# Two Helices on a Bacterial Protein Surface: A Worked Example

## The surface being covered

The target is a DUF6985 domain-containing protein from Bacteria, and the binder covers a face of it built mostly from strands and loops. One edge is an acidic loop. The middle offers aromatic, polar and charged side chains, and the far side has a small, largely nonpolar patch. The binder is a 64-residue minibinder that lays two helices across this face.

Target sequence: MIIEPLGQLRRDPDIDEWFVSGEVPIPYLSGQSLQFIIESIEDDEAPEEFEQVIKNFLALSEAGRQEATPYVFRNYRRFVEAAGEDKFDFTISSASEVWDHVQMTAIHVSRRSYAEKDVYIQIIGECDWEQEHGLQVILRRGNNLARVSDQDGHLTTADAYALPEEQNTITYEG

Starting binder sequence: RIRTIRYLIRALERYIRALFQAMRRLADADDDDDPDDADDDIPTIRELIRKIAEVIRKLIRLLR

This is the structural model for those sequences.
């Protein structure tokens, strides 16, 4: 299987519905190279949308990531407030430093199961402040920031918390 | 691979909790005569069971 911006994909040896790319440099992540994992494209009724979403994402620059920065920093601050500052041997003093504490590991591309059923880019990784559930940054149709949260198997806040679509915010407001 | 297993376990934990919450709401609603709105818990329970089964299948494949 070939997806033009990714090149040749290989079927995952264990998960039949997953196709995996080689490492691809990602401008949104300052040129970091990661693999793309394409979920369930063979059974999808509109597989061309996956290619378009990947193109949209790869066209973003590092400057485009700045929209996500305050949400990632808020994720850090909320966790520290809940866990207590004395539990940490580091401090992130400003939002601009938050990315030094994040280690992105892979890009998943999948279709939301509910509502508009668009294709999403899901950037997953680890972070220094929440090692149990990690971090995800999610972009609807590849270029529209949709969610910043710990990893929980949901692409959207609305699906994660069973909320109406009008309450589908980038972070859960609680 | 360990990263993939970790990713799937994070999803499974959340799906199981959501299933438990939906089942509790369904059990509590048997004492309530109000008609359900568009958020019927039975379709939610069915979907969560499907998601859990899918994740367990993936984990079994990864651990072979």
């Amino acid at each position: 299987m070939i997806i033009e911006p990714l090149g040749q994909l290989r079927r995952d040896p264990d998960i039949d519905e997953w196709f995996v790319s080689g490492e691809v440099p990602i401008p949104y992540l300052s040129g970091q190279s990661l693999q793309f994992i394409i979920e369930s494209i063979e059974d999808d009724e509109a597989p061309e949308e996956f290619e378009q979403v990947i193109k949209n994402f790869l066209a973003l620059s590092e400057a485009g990531r700045q929209e996500a920065t305050p949400y990632v920093f808020r994720n850090y601050r909320r966790f520290v407030e809940a866990a207590g500052e004395d539990k940490f041997d580091f401090t992130i003093s400003s939002a601009s430093e938050v990315w030094d504490h994040v280690q992105m590991t892979a890009i998943h591309v999948s279709r939301r199961s509910y509502a508009e059923k668009d294709v999403y880019i899901q950037i997953i990784g680890e972070c220094d402040w929440e090692q149990e559930h990690g971090l995800q940054v999610i972009l609807r149709r590849g270029n529209n920031l949709a969610r910043v949260s710990d990893q929980d198997g949901h692409l959207t806040t609305a699906d994660a918390y069973a909320l109406p679509e009008e309450q589908n915010t980038i972070t859960y407001e609680g | 691979r360990i990263r993939t297993i970790r990713y799937l376990i994070r999803a499974l934990e959340r799906y199981i909790r959501a299933l438990f919450q939906a089942m509790r709401r369904l059990a509590d609603a048997d004492d309530d005569d109000d008609p359900d709105d568009a958020d019927d818990d039975i379709p939610t329970i069915r979907e969560l069971i499907r998601k859990i089964a899918e994740v367990i299948r993936k984990l079994i494949r990864l651990l072979r």

Every structure and every outcome here is computed, by predicting the complex and judging its interface; nothing has been measured.

In the starting model, the binder's helix 1 crosses the middle. Its Y7 lies against the target's H108, Q122 and I124, its R10 reaches E126 and the loop from Q131 to H133, and its R14 pairs with D152. The binder's helix 2 sits over the acidic loop, where R57 and K58 form salt bridges with the target's E17. Each mutant below is compared with the running best, which at first is this starting design.

## Helix 1 over the central strands and loops

The first mutant carries R10S + R14L. Under this variant, interaction with the target is predicted to be strongly disfavoured, so the running best stands. Binder R10 had bridged to the target's E126, bonded to the backbone of Q131, E132 and H133, and met Q151; R14 had paired with D152. The model finds no reliable placement for the mutant, so its new contacts cannot be read. A likely reason is that both edits remove positive charge facing acidic residues, though their shares cannot be separated.

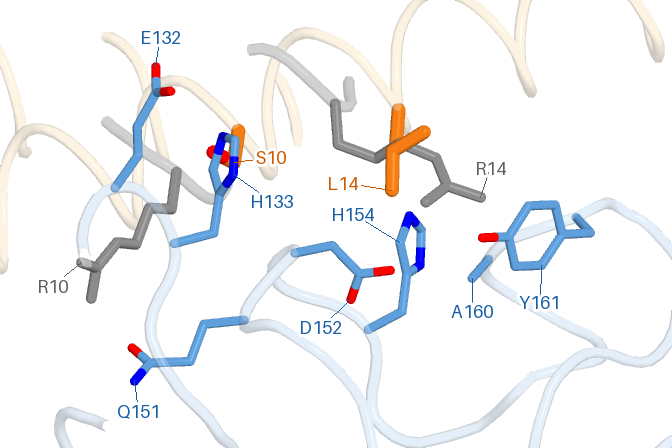
R10S and R14L, old side chains in gray and new in orange, near the target's E132, H133, Q151 and D152 in blue. Each close-up shows one of several predicted models, with close polar atoms joined by dashes; the description keeps to bonds found in a majority of the models.

Next comes R10T + R57N + K58N. Variant R10T + R57N + K58N -> predicted affinity loss, and a large one; the edits are dropped. T10 only grazes the target's Q151, D152 and G153, and N57 has no lasting contact. N58 still touches I15 and hydrogen-bonds to E17, but its salt bridge is gone. Binder R6 picks up a salt bridge with E126, evidently not enough to compensate. Three lost positive charges near an acidic surface probably matter, in unknown proportion.

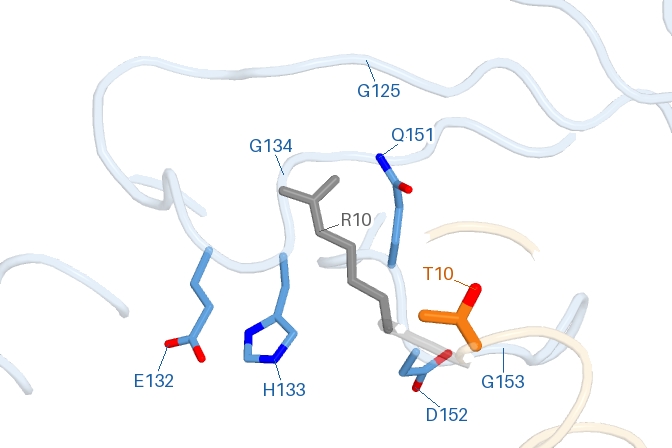
R10T beside the target's H133, Q151, D152 and G153.

The third mutant is Y7S + R10N + R57H. If the binder takes on these edits, its engagement with the target will likely be severely impaired, and the running best is kept. The whole predicted pose shifts. S7 touches the target's W18 and hydrogen-bonds to H108, N10 keeps a hydrogen bond to Q151 and rests on G153, and H57 finds no stable partner. Small S7 probably cannot fill the space of a tyrosine, but the changed pose and the companion edits blur the cause.

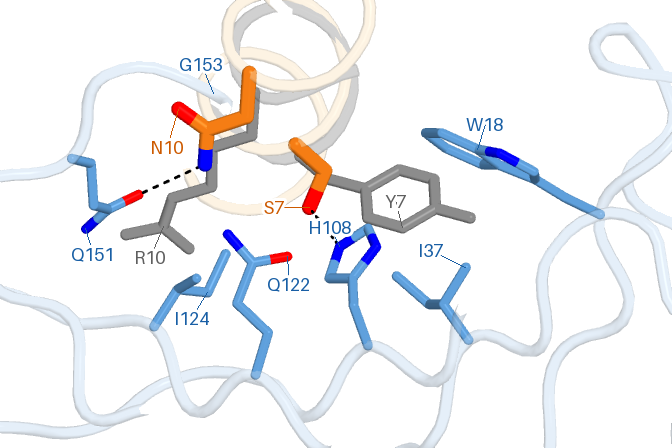
Y7S and R10N near the target's W18, H108, Q122 and Q151.

Y7P tests that tyrosine position alone. The binder bearing Y7P is predicted to engage the target far less tightly than the running best does, so Y7 remains. The tyrosine had rested on the target's H108, Q122 and I124 and hydrogen-bonded to Q122. No trustworthy pose emerges for P7. Proline lacks the ring and hydroxyl of tyrosine, and it also tends to break helices; either could explain the loss.

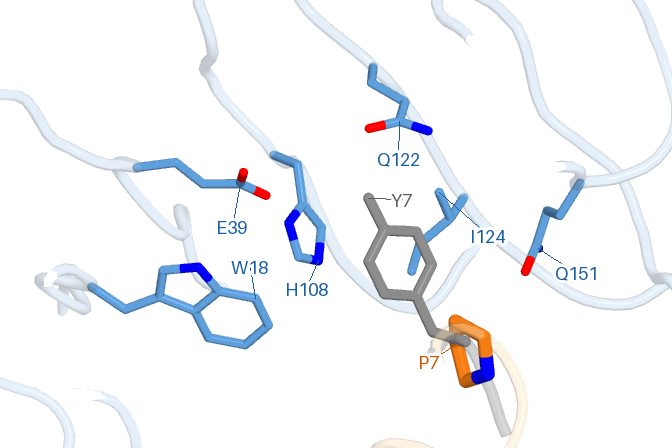
Y7P near the target's W18, H108, Q122 and I124.

R14Q + K51T + L62N touches both helices. Under this variant, interaction with the target is expected to be heavily disfavoured, and nothing is carried forward. In the running best, binder R14 pairs with the target's D152, K51 hydrogen-bonds to S113, and L62 rests on D14 and I15. The mutant's placement is unresolved. The edits remove two positive charges and one nonpolar side chain, a plausible but undivided cause.

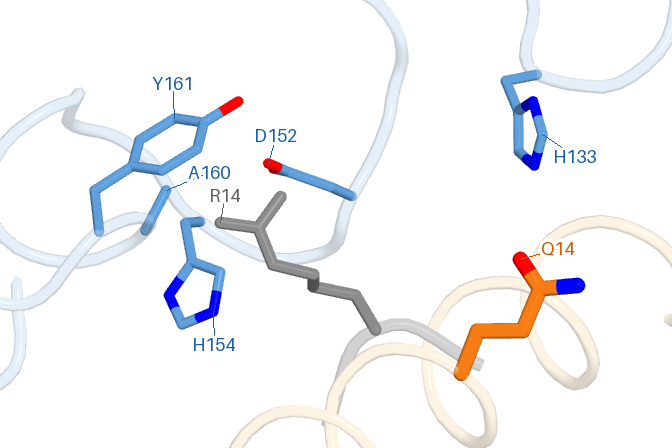
R14Q near the target's H133, D152 and H154.

Y7I + K58R + R61K follows. Variant Y7I + K58R + R61K -> predicted affinity loss, again large, and the running best is unchanged. Here K58 and R61 swap one positive residue for another beside the target's acidic loop, while Y7 gives up its ring and hydroxyl. With no dependable pose, the contacts settle nothing. The tyrosine edit is the more drastic chemical change and so the likelier culprit, but this mutant cannot prove it.

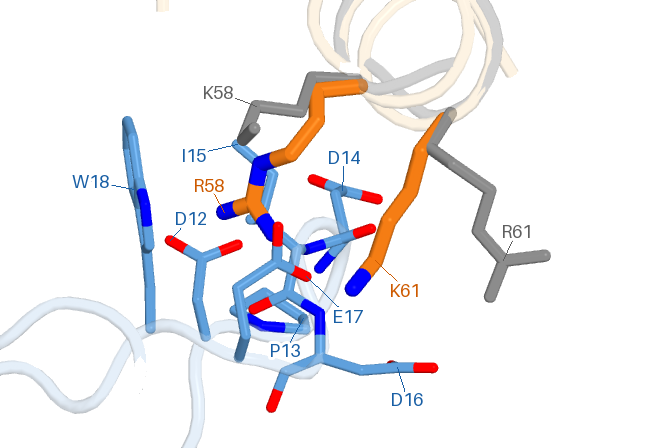
K58R and R61K beside the target's D14, I15, D16 and E17.

## The rim, from T105 to A162

R3K sits near the start of helix 1. If the binder takes on R3K, its engagement with the target will likely be preserved, at about the same level; the running best keeps R3. Arginine and lysine both lie against the target's T105. Their shared positive charge and long, flexible shape probably make them interchangeable here.

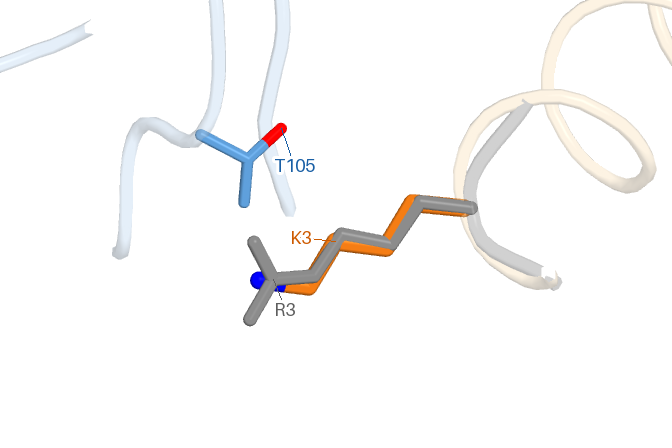
R3K beside the target's T105.

Q21I + T44L places one edit on each helix. The binder bearing this pair is predicted to engage the target more tightly than the running best does, so both edits are carried forward. Neither original side chain had a steady contact. Now I21 rests on the target's Y161 and A162, and L44 on Y114 and A162. Some contacts disappear, including that of binder R3 with T105. Nonpolar side chains probably suit this largely nonpolar patch, though the two edits are never tested apart.

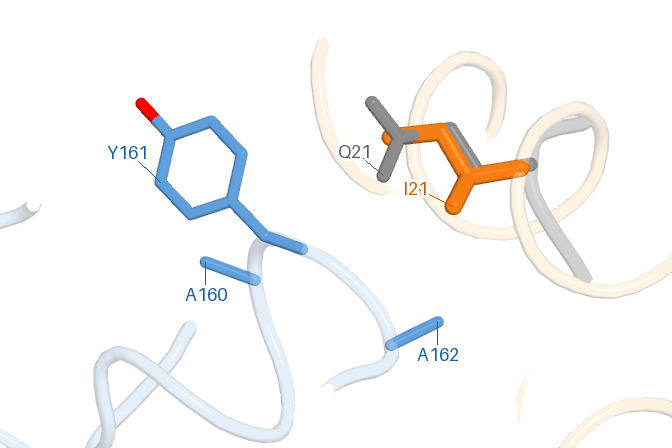
Q21I beside the target's A160, Y161 and A162.

D40F, on helix 2, lies near the same patch. Under the D40F variant, interaction with the target is predicted to be essentially unaffected, and D40 stays. The aspartate just grazes the target's Y114, whereas F40 covers A162, L163 and P164. The contacts do not explain why this added coverage brings no predicted gain.

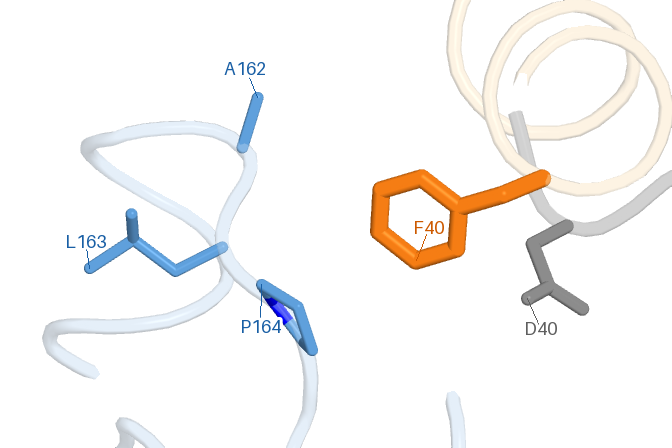
D40F beside the target's A162, L163 and P164.

Y7H + Y15F + L62F changes three contact positions. Variant Y7H + Y15F + L62F -> predicted affinity loss, a large one, and the running best stands. Binder Y7 now also touches the target's W18, Y15 hydrogen-bonds to the backbone of G153 and leans on H154, and L62 meets D14. The mutant has no pose worth interpreting. Two tyrosine hydroxyls vanish, which may contribute, but no single edit can be blamed.

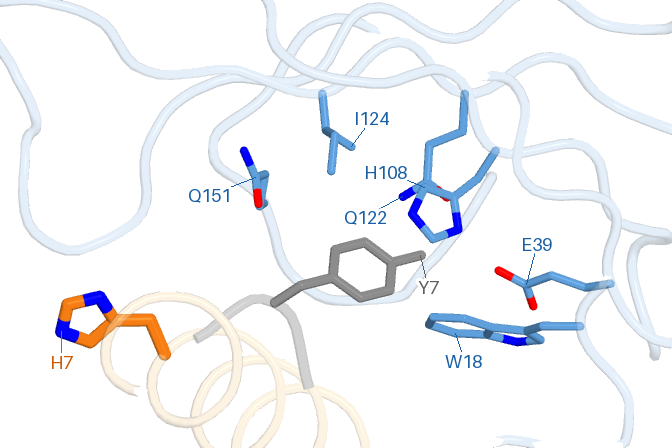
Y7H near the target's W18, H108, Q122 and I124.

R1M alters the loop before helix 1. If the binder takes on R1M, its engagement with the target will likely be preserved, with R1 retained in the running best. The arginine's salt bridge with the target's D14 shrinks to a faint touch by M1. A charge pair at the very end of the chain probably adds little.

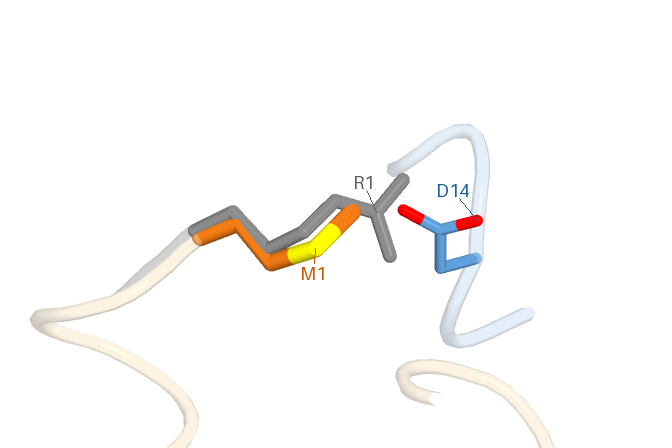
R1M beside the target's D14.

## Helix 1 between E126 and G153

R10S + Y15N returns to the middle of the interface. The binder bearing this pair is predicted to engage the target far less tightly than the running best does, and neither edit is kept. S10 retains hydrogen bonds to the target's H133 and the backbone of Q151, but loses the salt bridge with E126. N15 bonds to H154 and no longer reaches G153. Serine has no charge to offer E126, a probable part of the loss; the share due to Y15N is unknown.

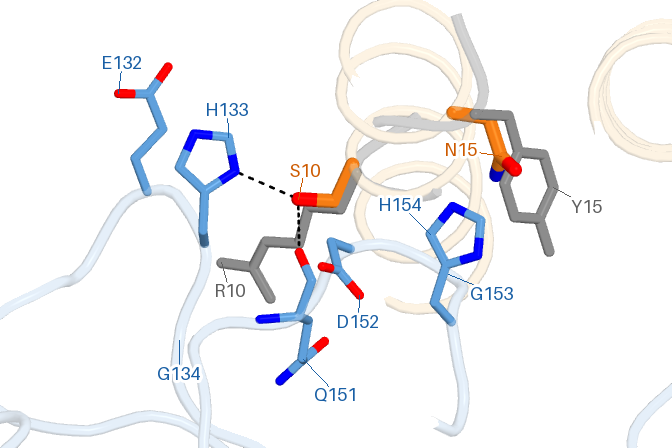
R10S and Y15N beside the target's H133, Q151, G153 and H154.

L8K + D40E + E47H spans both helices. Under this variant, interaction with the target is predicted to be markedly disfavoured, and the running best continues. Binder L8 has a slight contact with the target's I15, D40 skims Y114, and E47 hydrogen-bonds to S113. No clear pose replaces these. L8K may be costly because it puts a charge in place of a nonpolar side chain, but the edits are not separated.

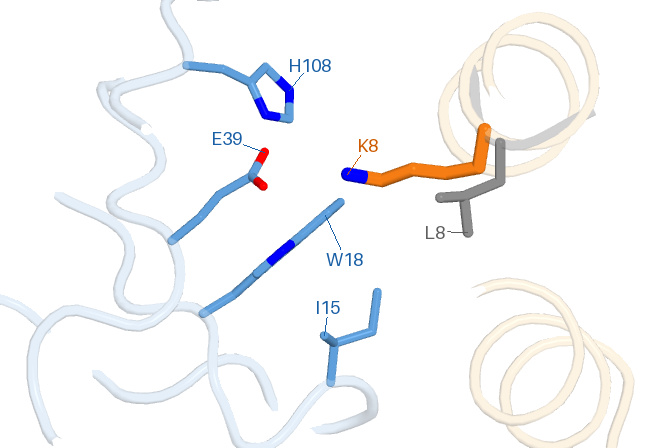
L8K near the target's I15, W18 and H108.

Y7F + R10E + R14K rewrites three neighbours on helix 1. Variant Y7F + R10E + R14K -> predicted affinity loss, and it is large; all three edits are discarded. The pose is unresolved. R10E would set a negative charge near the target's negative E126, so repulsion is a reasonable suspicion. F7 keeps the ring but lacks the hydroxyl, and its own effect stays hidden.

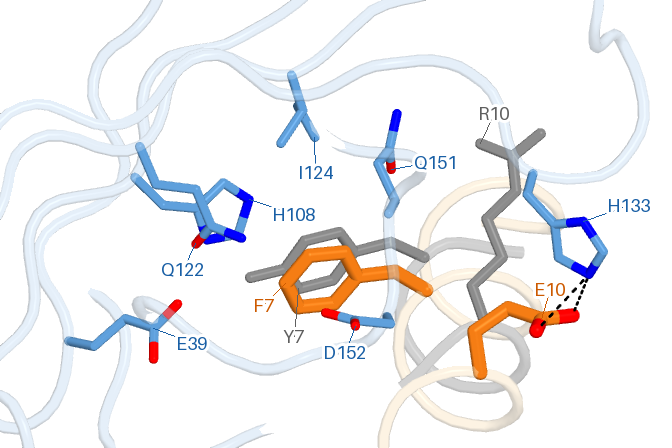
Y7F and R10E near the target's Q122, I124, H133 and Q151.

Y7V again isolates one position. If the binder takes on Y7V, its engagement with the target will likely be greatly impaired, and Y7 is retained. The valine mutant has no believable pose to inspect. Valine is small and wholly nonpolar, so it probably cannot replace tyrosine's broad contact with W18, H108, Q122 and I124 or its hydrogen bond to Q122.

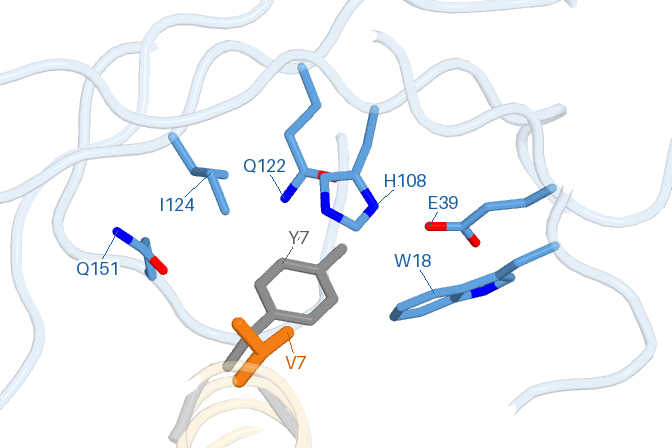
Y7V near the target's W18, H108, Q122 and I124.

## Helix 2 over the acidic loop

A11G + R61M pairs a helix 1 edit with one on helix 2. The binder bearing both is predicted to engage the target less tightly than the running best does, a plain loss, so neither is adopted. G11 skims the target's D152 and G153 just as A11 did. R61 had salt bridges with D16 and E17, while M61 merely brushes D14. Losing the positive charge there is the likelier reason, though not an isolated one.

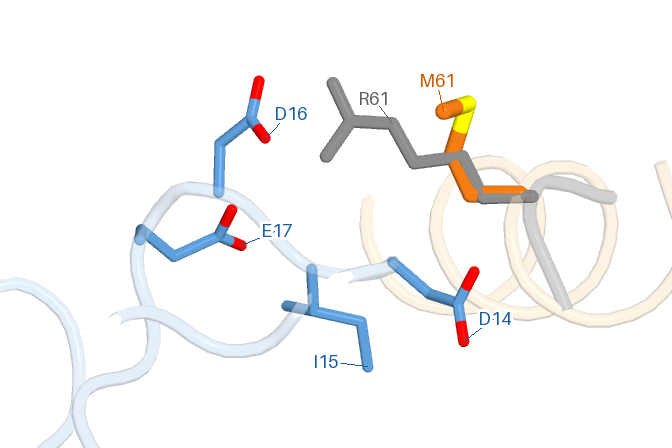
R61M beside the target's D14, I15, D16 and E17.

D41Q + R61K + L62V reworks helix 2. Under this variant, interaction with the target is predicted to be favoured, and all three edits enter the running best. K61 keeps the salt bridge with the target's D16 but not the one with E17, V62 rests on I15, and Q41 only grazes A162. Elsewhere, binder Y7 gains a hydrogen bond to E39. Retaining a positive charge at 61 and a nonpolar side chain at 62 fits the site, but the gain belongs to the set.

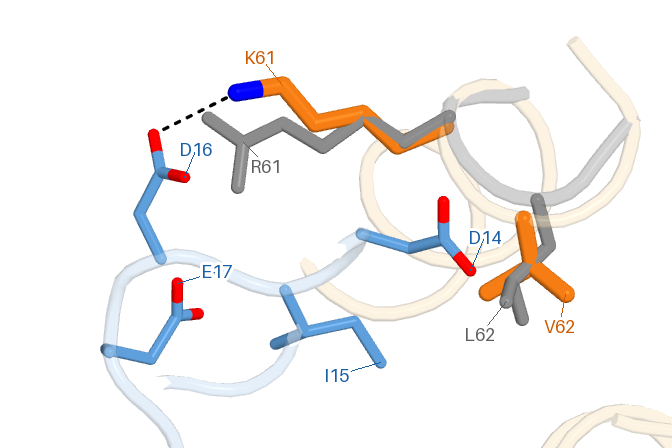
R61K and L62V beside the target's D14, I15, D16 and E17.

## Helix 1 beside D152 and A160

R14G removes a whole side chain. Variant R14G -> predicted affinity gain, a plain one, and G14 is carried forward. Arginine's salt bridge with the target's D150 and its contact with D152 go, while the backbone hydrogen bond from position 14 to H154 remains. Binder R17 now forms a salt bridge with D152, and A18 settles against A160. R17's charge probably makes up for part of what R14 supplied.

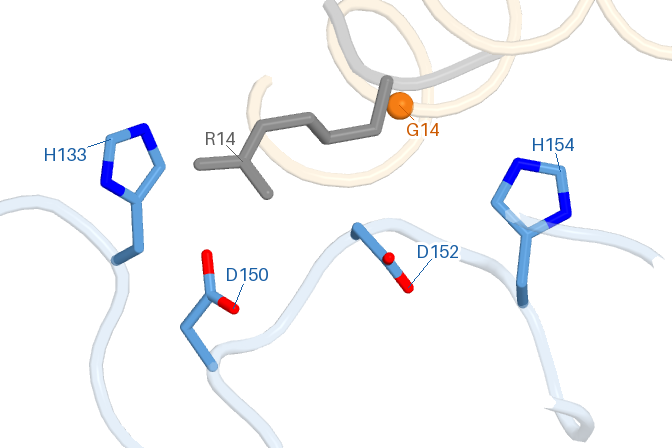
R14G beside the target's D150, D152 and H154.

L8F + A18S + L48Q edits three small or nonpolar positions. If the binder takes on these edits, its engagement with the target will likely be badly impaired, and the running best is unchanged. Binder L8 rests on the target's W18, A18 on A160, and L48 just reaches H154. The new placement is unreliable. Added polarity at 18 and 48, or extra bulk at 8, could each be at fault.

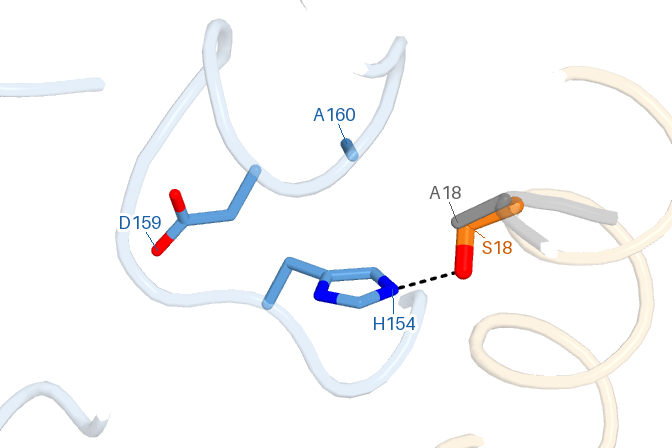
A18S beside the target's H154, D159 and A160.

## What this target wants from a binder

The overall best design is the R14G mutant, which also carries Q21I, T44L, D41Q, R61K and L62V. It is predicted to be far better than the starting design.

Final binder sequence: RIRTIRYLIRALEGYIRALFIAMRRLADADDDDDPDDADDQIPLIRELIRKIAEVIRKLIKVLR

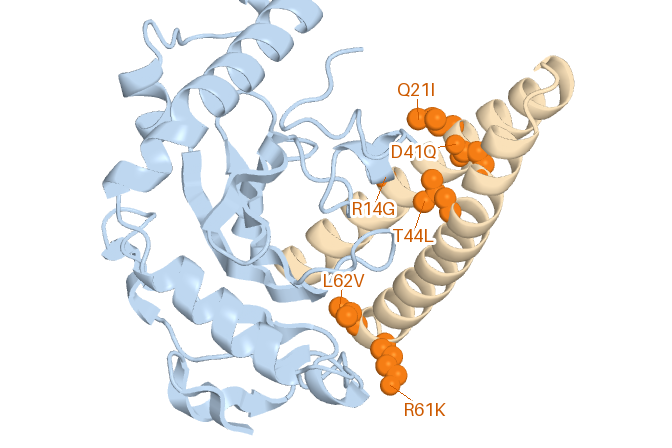
The whole final complex, target in pale blue and binder in pale orange, with the changed side chains as orange spheres.

The predictions favor tyrosine at binder position 7, where it meets the target's W18, H108, Q122 and I124. Proline and valine each fail there alone, and every other replacement fails in company. Position 10 appears to want arginine, for E126 and the neighbouring loop; serine, threonine, asparagine and glutamate all fail, though always alongside other edits.

Over the acidic loop, positive side chains at 57, 58 and 61 suit the target's D16 and E17. Lysine at 61 belongs to one gaining set and one losing set, so it is acceptable rather than proven helpful. At 62, valine fits within a gaining set, while asparagine and phenylalanine appear only in losing ones.

Near Y114, Y161 and A162, nonpolar side chains at 21 and 44 are favored as a pair. Glycine is favored at 14, with R17 nearby to meet D152. Positions 1, 3 and 40 tolerate the single edits tried.

What to avoid, on these predictions, is trading away Y7, or stripping positive charge from the residues that face E126 and the acidic loop. More contact is no guarantee either, as D40F shows.